Antibody variants against a SnoaL-like domain-containing protein

The target is a SnoaL-like domain-containing protein from Microbacteriaceae, its residues written without a prefix: MIDIESWIAGYEKAWATDDAADVAALFTEDAEYFTAPHRDAITPRDAIVEWWLAEEEPADPTFAWGLVALTEETAVVEARTVYPGDRTYLTLWVIRFAPDGRARSFTEWFMEEPAESVS

The starting antibody Fv has heavy (H:) and light (L:) chains, each numbered sequentially: VH: QVQLVQSGAEVKKPGSSVKVSCKASGYISGYLILSWVRQAPGQGLEYLGIIDTLFDYTNYNEKFKGRVTITADKSTSTAYMELSSLRSEDTAVYYCARAASDRYTGRYSIAVWGQGTMVTVSS VL: DVVMTQSPLSLPVTLGQPASISCRSSQSNPYRDPNDYLYWFQQRPGQSPRRLIYKGSYLDSGVPDRFSGSGSGTDFTLKISRVEAEDVGVYYCMQNLQTPPTFGQGTKLEIK

Predicted structure:
């Protein structure tokens, strides 16, 4: 049974802490992480952890999400990530789970929200 | 924090080859993403290429295509840059640098740099 | 290749005064923010380069906030609000919008 609320909370915690154990707790050993559907997977878990900790990201994004669909093995989540004073990304996450509640596959479809026109 | 330690200085004759090593420490796993950049004496910086062992990917500056080869040994966390058919204008300090992909741009950064390896090509 | 042109090439500055270094790209891109692909490095005498700014304006870890980056279109600027003795060195911009990444020719900052 997927507990998507807890898994996303774990993701947000790993995002805030950038701690290797917090990142590793999200994924199965053989997990695949796709930063976009057309990119090669980051795999296995140790590579995901290495990539995550090396990711160059501005501090303090805000994150909001909603569940779009949930099956026994798969969650589809829509989200909005705001980098204040910079840009916003609208995303769709497709997450496939192992029976123990860890992700074996994570895929992000992202789009940058256009900046508003300035007169 | 990742640290990069490069092999020592080399003196080479024109027409020969040089292979510079770059050992990474502080990595969680053996996967390496490293760029190579050189700096001729008193000159600016020039990109040579990159290796990304997560994707078995290499890419070279076309200026050096055919002469540069970048490889890695994940078991020792070490990358190598080999430059063949050396000329006097290849005299430079050769740097490896930590690279990481940006999840949105998909481009590789250049961040932490090794100490550099002086390669002198002279008759 | 994209050509990155820095000015000035030599920058003598009085200690405590501001400094500004320009970097101009030979190419633009209507579909991508060029700041996302712009980086600044500092090379102190006898040392390896050190990254100061990534993605146009974000300070790298441990970089003092007297450094700032900005830009639009093809024009980018590194500013030092108050130059300190430790700031002596050569500053390089780099773009990675197009392969290969290319560096500006460098700006040598000196205390006069």
């Amino acid at each position: 049974m997927i507990d998507i609320e807890s898994w996303i909370a774990g993701y947000e915690k790993a995002w805030a802490t950038d701690d290797a154990a917090d990142v590793a707790a999200l994924f199965t050993e053989d997990a695949e992480y796709f930063t976009a559907p057309h990119r090669d997977a980051i795999t296995p878990r140790d590579a995901i952890v290495e990539w995550w900790l090396a990711e160059e990201e501005p501090a303090d994004p805000t994150f909001a999400w909603g569940l779009v669909a949930l099956t026994e093995e798969t969650a589809v989540v829509e989200a909005r990530t705001v980098y204040p004073g910079d840009r916003t990304y609208l995303t769709l996450w497709v997450i496939r789970f192992a029976p123990d509640g860890r992700a074996r596959s994570f895929t992000e479809w992202f789009m940058e929200e256009p900046a508003e026109s300035v007169s | 924090q990742v640290q990069l330690v490069q092999s020592g200085a080399e003196v080479k004759k024109p027409g020969s080859s040089v292979k510079v090593s770059c050992k990474a420490s502080g990595y969680i796993s053996g996967y390496l993403i490293l760029s190579w950049v050189r700096q001729a004496p008193g000159q600016g910086l020039e990109y040579l290429g990159i290796i990304d062992t997560l994707f078995d990917y290499t890419n070279y500056n076309e200026k050096f295509k055919g002469r540069v080869t970048i490889t890695a040994d994940k078991s020792t966390s070490t990358a190598y840059m080999e430059l063949s058919s050396l000329r006097s204008e290849d005299t430079a300090v050769y740097y490896c640098a930590r690279a990481a992909s940006d999840r949105y741009t998909g481009r590789y950064s250049i961040a932490v740099w090794g100490q550099g390896t002086m390669v002198t090509v002279s008759s | 290749d994209v050509v990155m042109t820095q000015s000035p090439l030599s920058l003598p500055v009085t200690l405590g005064q501001p400094a500004s270094i320009s970097c101009r790209s030979s190419q633009s891109n209507p579909y991508r923010d060029p700041n996302d692909y712009l980086y600044w490095f500092q090379q102190r005498p006898g040392q390896s380069p050190r990254r100061l700014i990534y993605k146009g304006s974000y300070l790298d870890s441990g970089v003092p906030d007297r450094f700032s980056g900005s830009g639009s279109g093809t024009d980018f600027t590194l500013k030092i609000s108050r130059v300190e003795a430790e700031d002596v060195g050569v500053y390089y911009c780099m773009q990675n919008l197009q392969t290969p990444p290319t560096f500006g020719q460098g700006t040598k900052l000196e205390i006069k």

All structures and outcomes here come from computation rather than measurement.

Q: With H:Y27F/H:S101G, does the starting binder become less sticky toward the target?

A: Yes, it is predicted to be far less sticky. Originally H:Y27 rests against E50, and H:S101 grazes W51 and E55. Both mutations remove a hydroxyl, and glycine may make CDR-H3 floppier, but the new complex is too uncertain to show a cause.

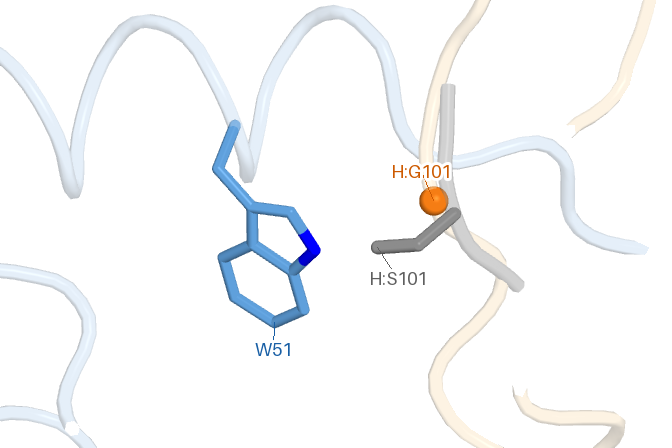
H:S101G beside W51, with the old side chain gray, the new one orange and target residues blue. Dashes in these pictures mark polar contacts in a single prediction; the text goes by what most predictions agree on, which may be fewer bonds.

Q: True or false: H:R103H/L:Y54S binds less tightly than the starting design.

A: True, predicted binding is far weaker. H:R103 forms a salt bridge with E108, hydrogen-bonds to Y11 and Y33, and lies against T35, W51 and E55, while L:Y54 covers E56. The shorter replacements probably cannot span these surfaces, though the variant has no reliable placement.

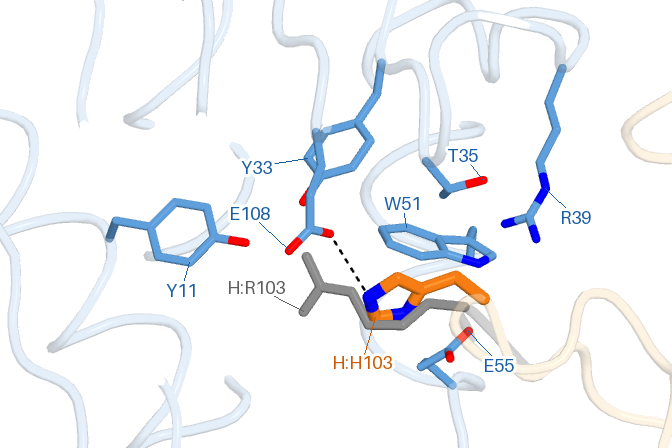
H:R103H among target residues Y11, Y33, T35, W51, E55 and E108.

Q: How does H:R98W/H:Y104I compare with the starting design?

A: It is predicted to underperform by a wide margin. Tryptophan cannot keep the salt bridge from H:R98 to E50, and isoleucine lacks the ring that H:Y104 sets against Y83, Y89 and F110. Either loss could matter, and the new contacts are unresolved.

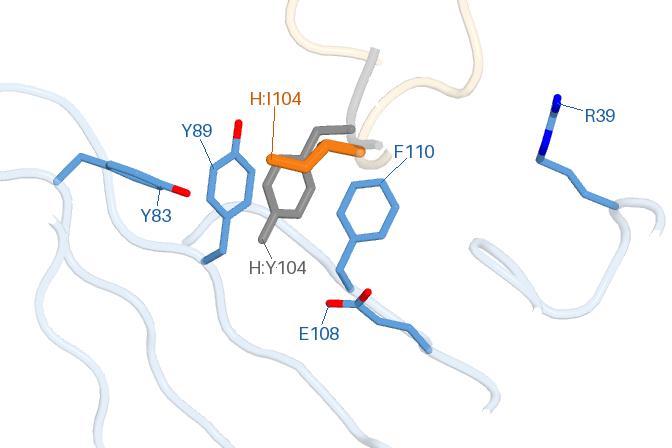
H:Y104I with target residues Y83, Y89 and F110.

Q: If H:A100L/L:Y31D were made, would it lose grip relative to the start?

A: No, its grip is expected to tighten, making it the best design so far. H:A100 touches A54, whereas the longer leucine also reaches E56, plausibly filling spare room. Nearby, H:S101 gains a hydrogen bond to E55. Neither residue at L:31 makes lasting contact here, but both mutations carry forward.

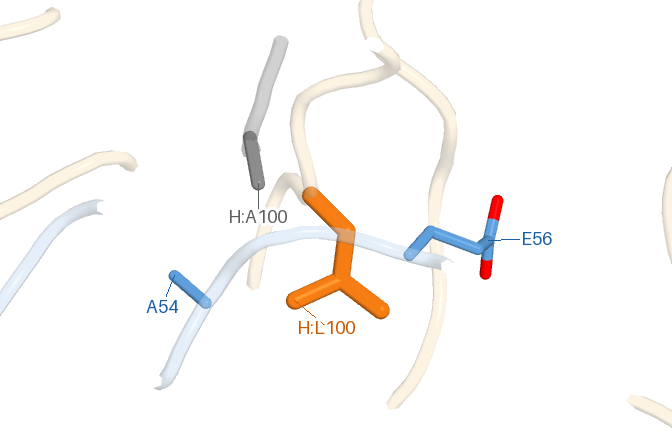
H:A100L with target residues A54 and E56.

Q: Does H:L100A/L:Y58N reduce the affinity of the best design so far?

A: Yes, predicted affinity falls. Returning to alanine gives up the contact with E56. Asparagine at L:58 still meets P58 but loses tyrosine's hydrogen bond to D86. Shorter reach at either position could explain the decline.

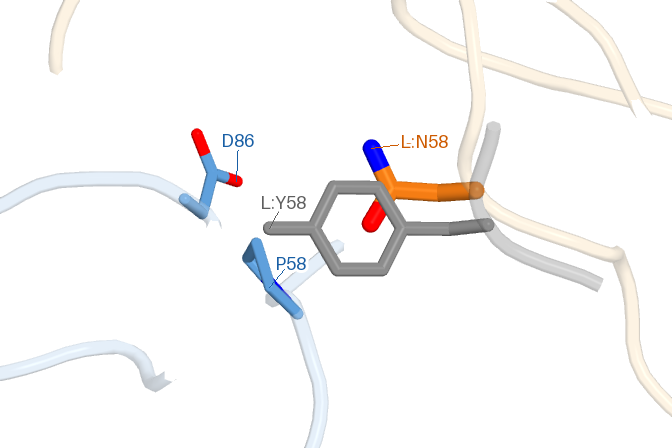
L:Y58N with target residues P58 and D86.

Q: With H:S101F/H:D102T, does the best design so far become less sticky?

A: Yes, far less sticky in the prediction. H:S101 hydrogen-bonds to W51 and E55 and pairs backbones with E56, in a spot probably too tight for phenylalanine. Removing the H:D102 charge beside E55 might ease repulsion, but the pair yields no dependable structure to check.

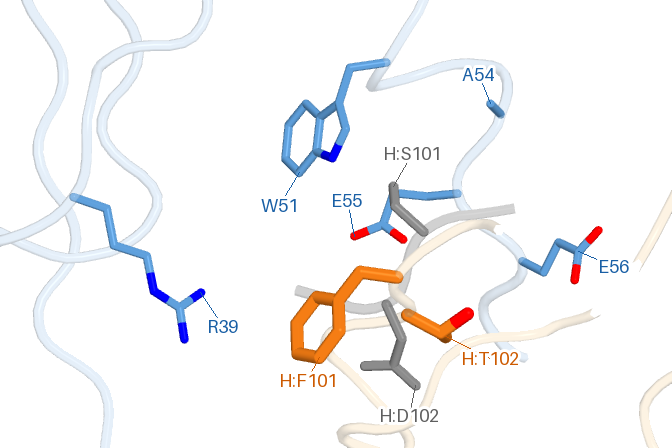
H:S101F/H:D102T with target residues W51, E55 and E56.

Q: True or false: H:L100M/H:R103F binds less tightly than the best design so far.

A: True, modelled binding is weaker. Methionine keeps leucine's contacts with A54 and E56. Phenylalanine preserves the backbone hydrogen bonds to R39 and E55 and nestles among T35, W51 and F110, but cannot pair charges with E108. That lost salt bridge is the likelier cause.

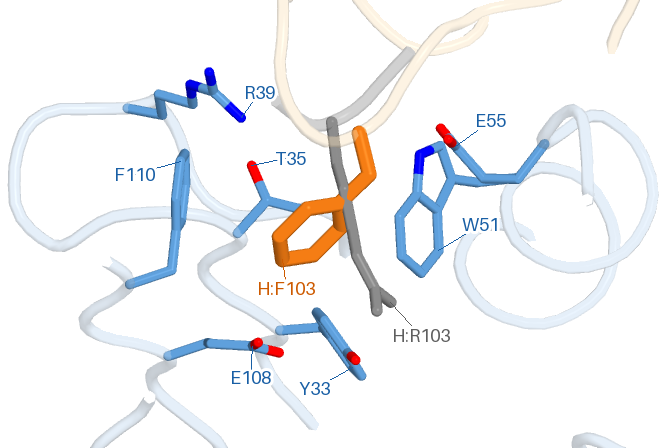
H:R103F with target residues T35, W51, E108 and F110.

Q: How does H:R98E/L:D36L compare with the best design so far?

A: It is expected to fall far short. H:R98 only brushes L53 and A54 at this stage, and glutamate finds no stable partner. Leucine at L:36 replaces a salt bridge to R87 with simple packing. H:Y27 and H:I28 also lose E50, perhaps because the added negative charge disfavors that acidic stretch of helix.

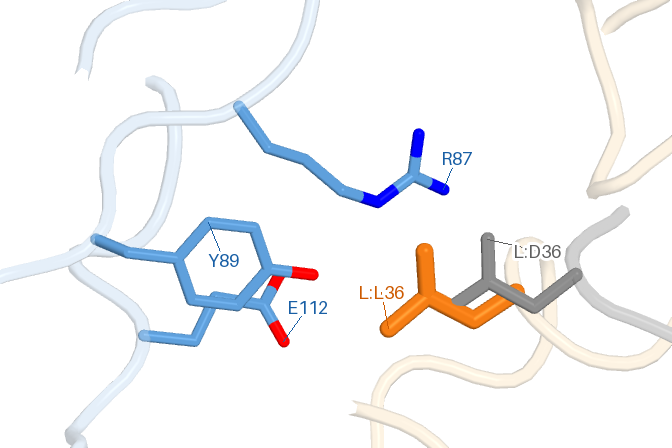
L:D36L with target residues R87, Y89 and E112.

Q: Would the best design so far lose grip with H:R103G/L:Y39I?

A: Yes, its computed grip loosens greatly. Glycine removes the whole side chain that meets T35, W51, E55 and E108, whereas L:Y39 only skims E56. This suggests the arginine is the larger loss, although the variant cannot be positioned with confidence.

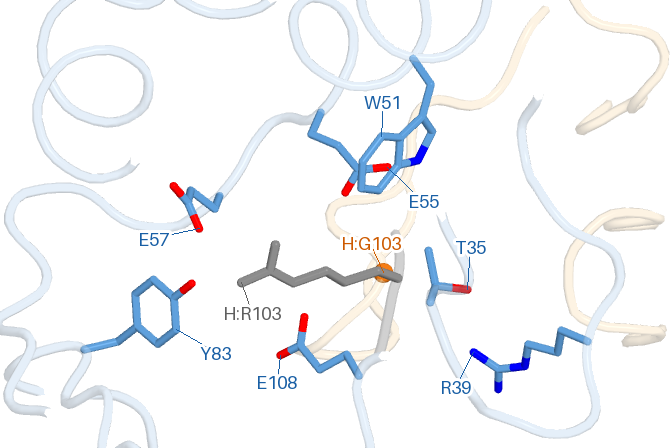
H:R103G with target residues T35, W51, E55 and E108.

Q: Does H:S101T/H:Y108W reduce affinity relative to the best design so far?

A: No, predicted affinity stays about the same, and the pair is not kept. Threonine, small and hydroxyl-bearing like serine, retains the hydrogen bond to E55 and the backbone pairing with E56. Neither aromatic residue at H:108 consistently reaches the target.

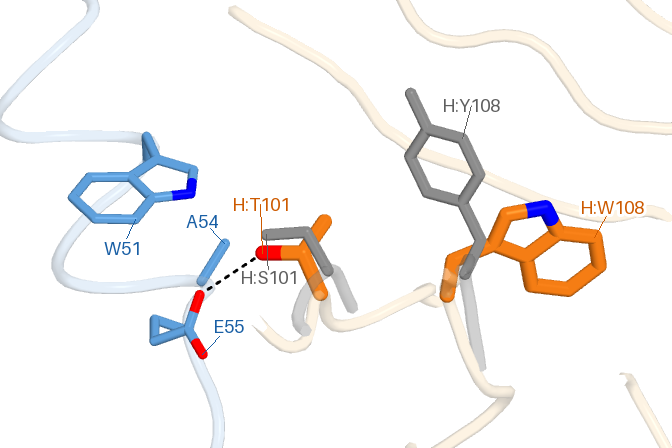
H:S101T/H:Y108W with target residues W51, A54 and E55.

Q: Is H:F55T/H:R98Y less sticky than the best design so far?

A: Yes, it is predicted to be much less sticky. The H:F55 ring lies over D40 and I42, and H:R98 lightly touches L53 and A54, but neither replacement holds a contact. H:Y27 and H:I28 again lose E50, hinting that H:R98 helps seat CDR-H1.

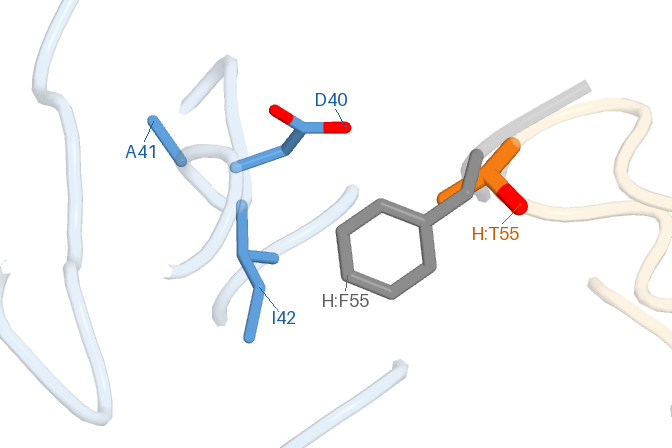
H:F55T with target residues D40, A41 and I42.

Q: True or false: L:D33N/L:D36S binds less tightly than the best design so far.

A: False, it is predicted to bind far more tightly, and both mutations are kept. Both aspartates form salt bridges with R87, but L:D33 also sits near the negative D86. Now L:N33 hydrogen-bonds to D86 and L:S36 to R87, while L:D31 takes up a salt bridge with R87, despite approaching E112. Neutral polar groups probably relieve repulsion while leaving R87 a charged partner.

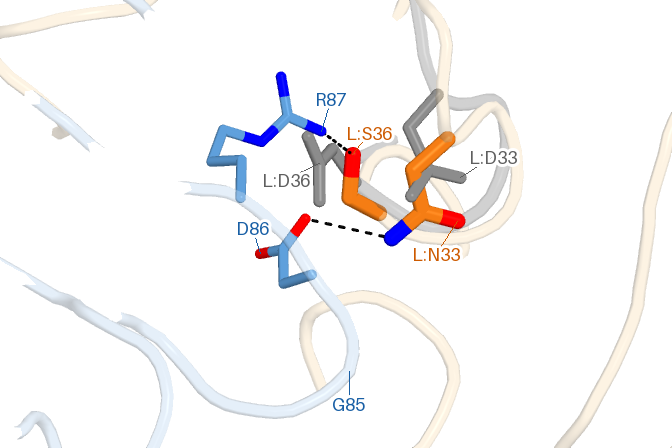
L:D33N/L:D36S near G85, D86 and R87, with the old binder laid onto the new pose.

Q: How does adding L:R32Y/L:Y58N affect the best design so far?

A: The variant is predicted to outperform it, and both mutations carry forward. L:R32 forms a salt bridge with E112, whereas tyrosine lies against R87, a good chemical match for an aromatic ring, and still touches A115. L:N58 stays on P58 and hydrogen-bonds to the backbone of A59 instead of P84. L:Y37 gains a hydrogen bond to R87. Since L:Y58N also appears in a design predicted to be weaker, its own contribution is unclear.

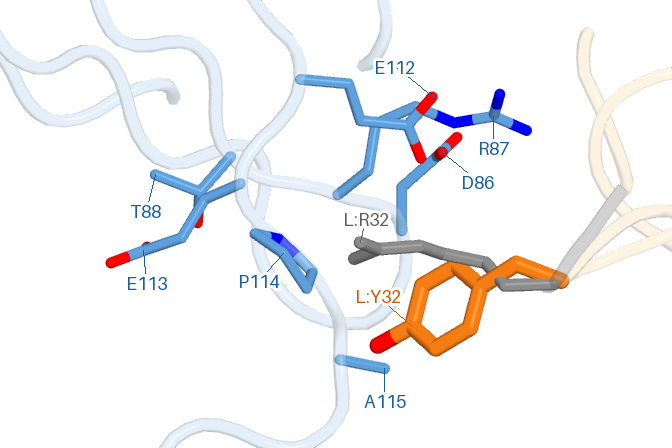
L:R32Y with target residues R87, E112 and A115.

Q: If H:Y27A/L:Y54I were made, would it lose grip relative to the best design so far?

A: Yes, its modelled grip loosens sharply. Alanine scarcely reaches E50, where the H:Y27 ring rests. Isoleucine still meets E56 but lacks the hydroxyl to reproduce the hydrogen bond from L:Y54 to the E57 backbone. Both losses may contribute.

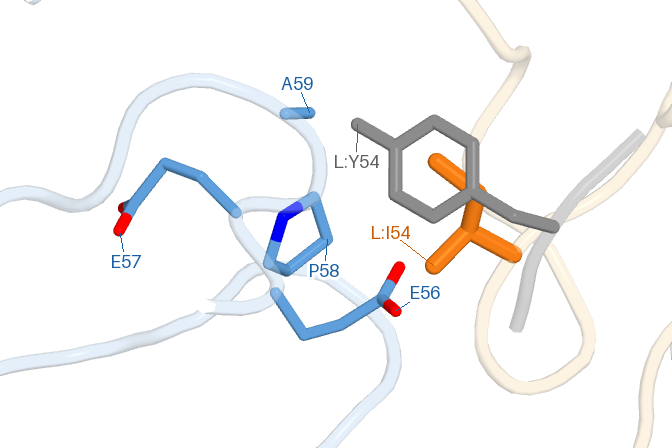
L:Y54I with target residues E56 and E57.

Q: Does H:I28L/L:Y54G reduce the affinity of the best design so far?

A: Yes, computed affinity drops. H:I28 fits against A20 and V49 and hydrogen-bonds through its backbone to E50. Leucine merely grazes E50, suggesting that branching matters as well as size. Glycine at L:54 gives up the bond to E57 and most contact with E56.

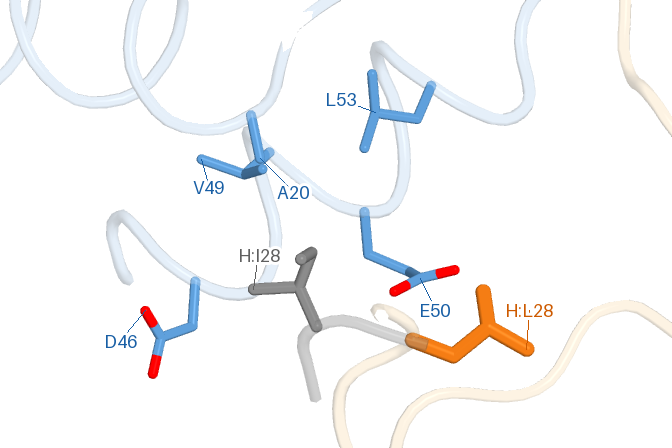
H:I28L with target residues A20, V49 and E50.

The best design overall carries H:A100L/L:Y31D/L:R32Y/L:D33N/L:D36S/L:Y58N and is predicted to bind far better than the start, with a confidently modelled interface: VH: QVQLVQSGAEVKKPGSSVKVSCKASGYISGYLILSWVRQAPGQGLEYLGIIDTLFDYTNYNEKFKGRVTITADKSTSTAYMELSSLRSEDTAVYYCARALSDRYTGRYSIAVWGQGTMVTVSS VL: DVVMTQSPLSLPVTLGQPASISCRSSQSNPDYNPNSYLYWFQQRPGQSPRRLIYKGSNLDSGVPDRFSGSGSGTDFTLKISRVEAEDVGVYYCMQNLQTPPTFGQGTKLEIK

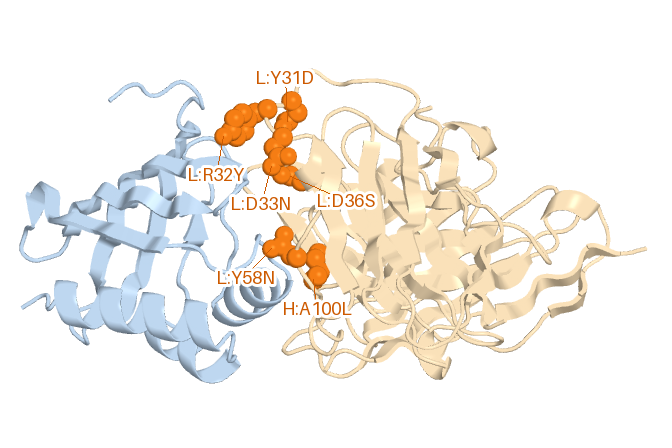
The final complex, with the target pale blue, the binder pale orange and side chains that differ from the start as orange spheres.

The predictions favor a binder anchored by CDR-H3: arginine at H:103 reaching E108, an aromatic ring at H:104 against Y89 and F110, leucine at H:100 across A54 and E56, and serine or threonine at H:101 beside E55. Around the E50 helix and the preceding loop, they favor keeping the rings of H:Y27 and H:F55, the branched H:I28 and the positive H:R98.

On the light chain, they favor tyrosine at L:54 against E56 and E57. Near D86 and R87, the preferred arrangement is an acid at L:31, a ring at L:32 and neutral polar residues at L:33 and L:36.

They disfavor clustered acids near D86, bulk at H:101, replacing H:R98 or H:R103, and trimming the rings at H:27, H:55, H:104 or L:54. Because every design changes two residues together, each single-position preference remains an inference.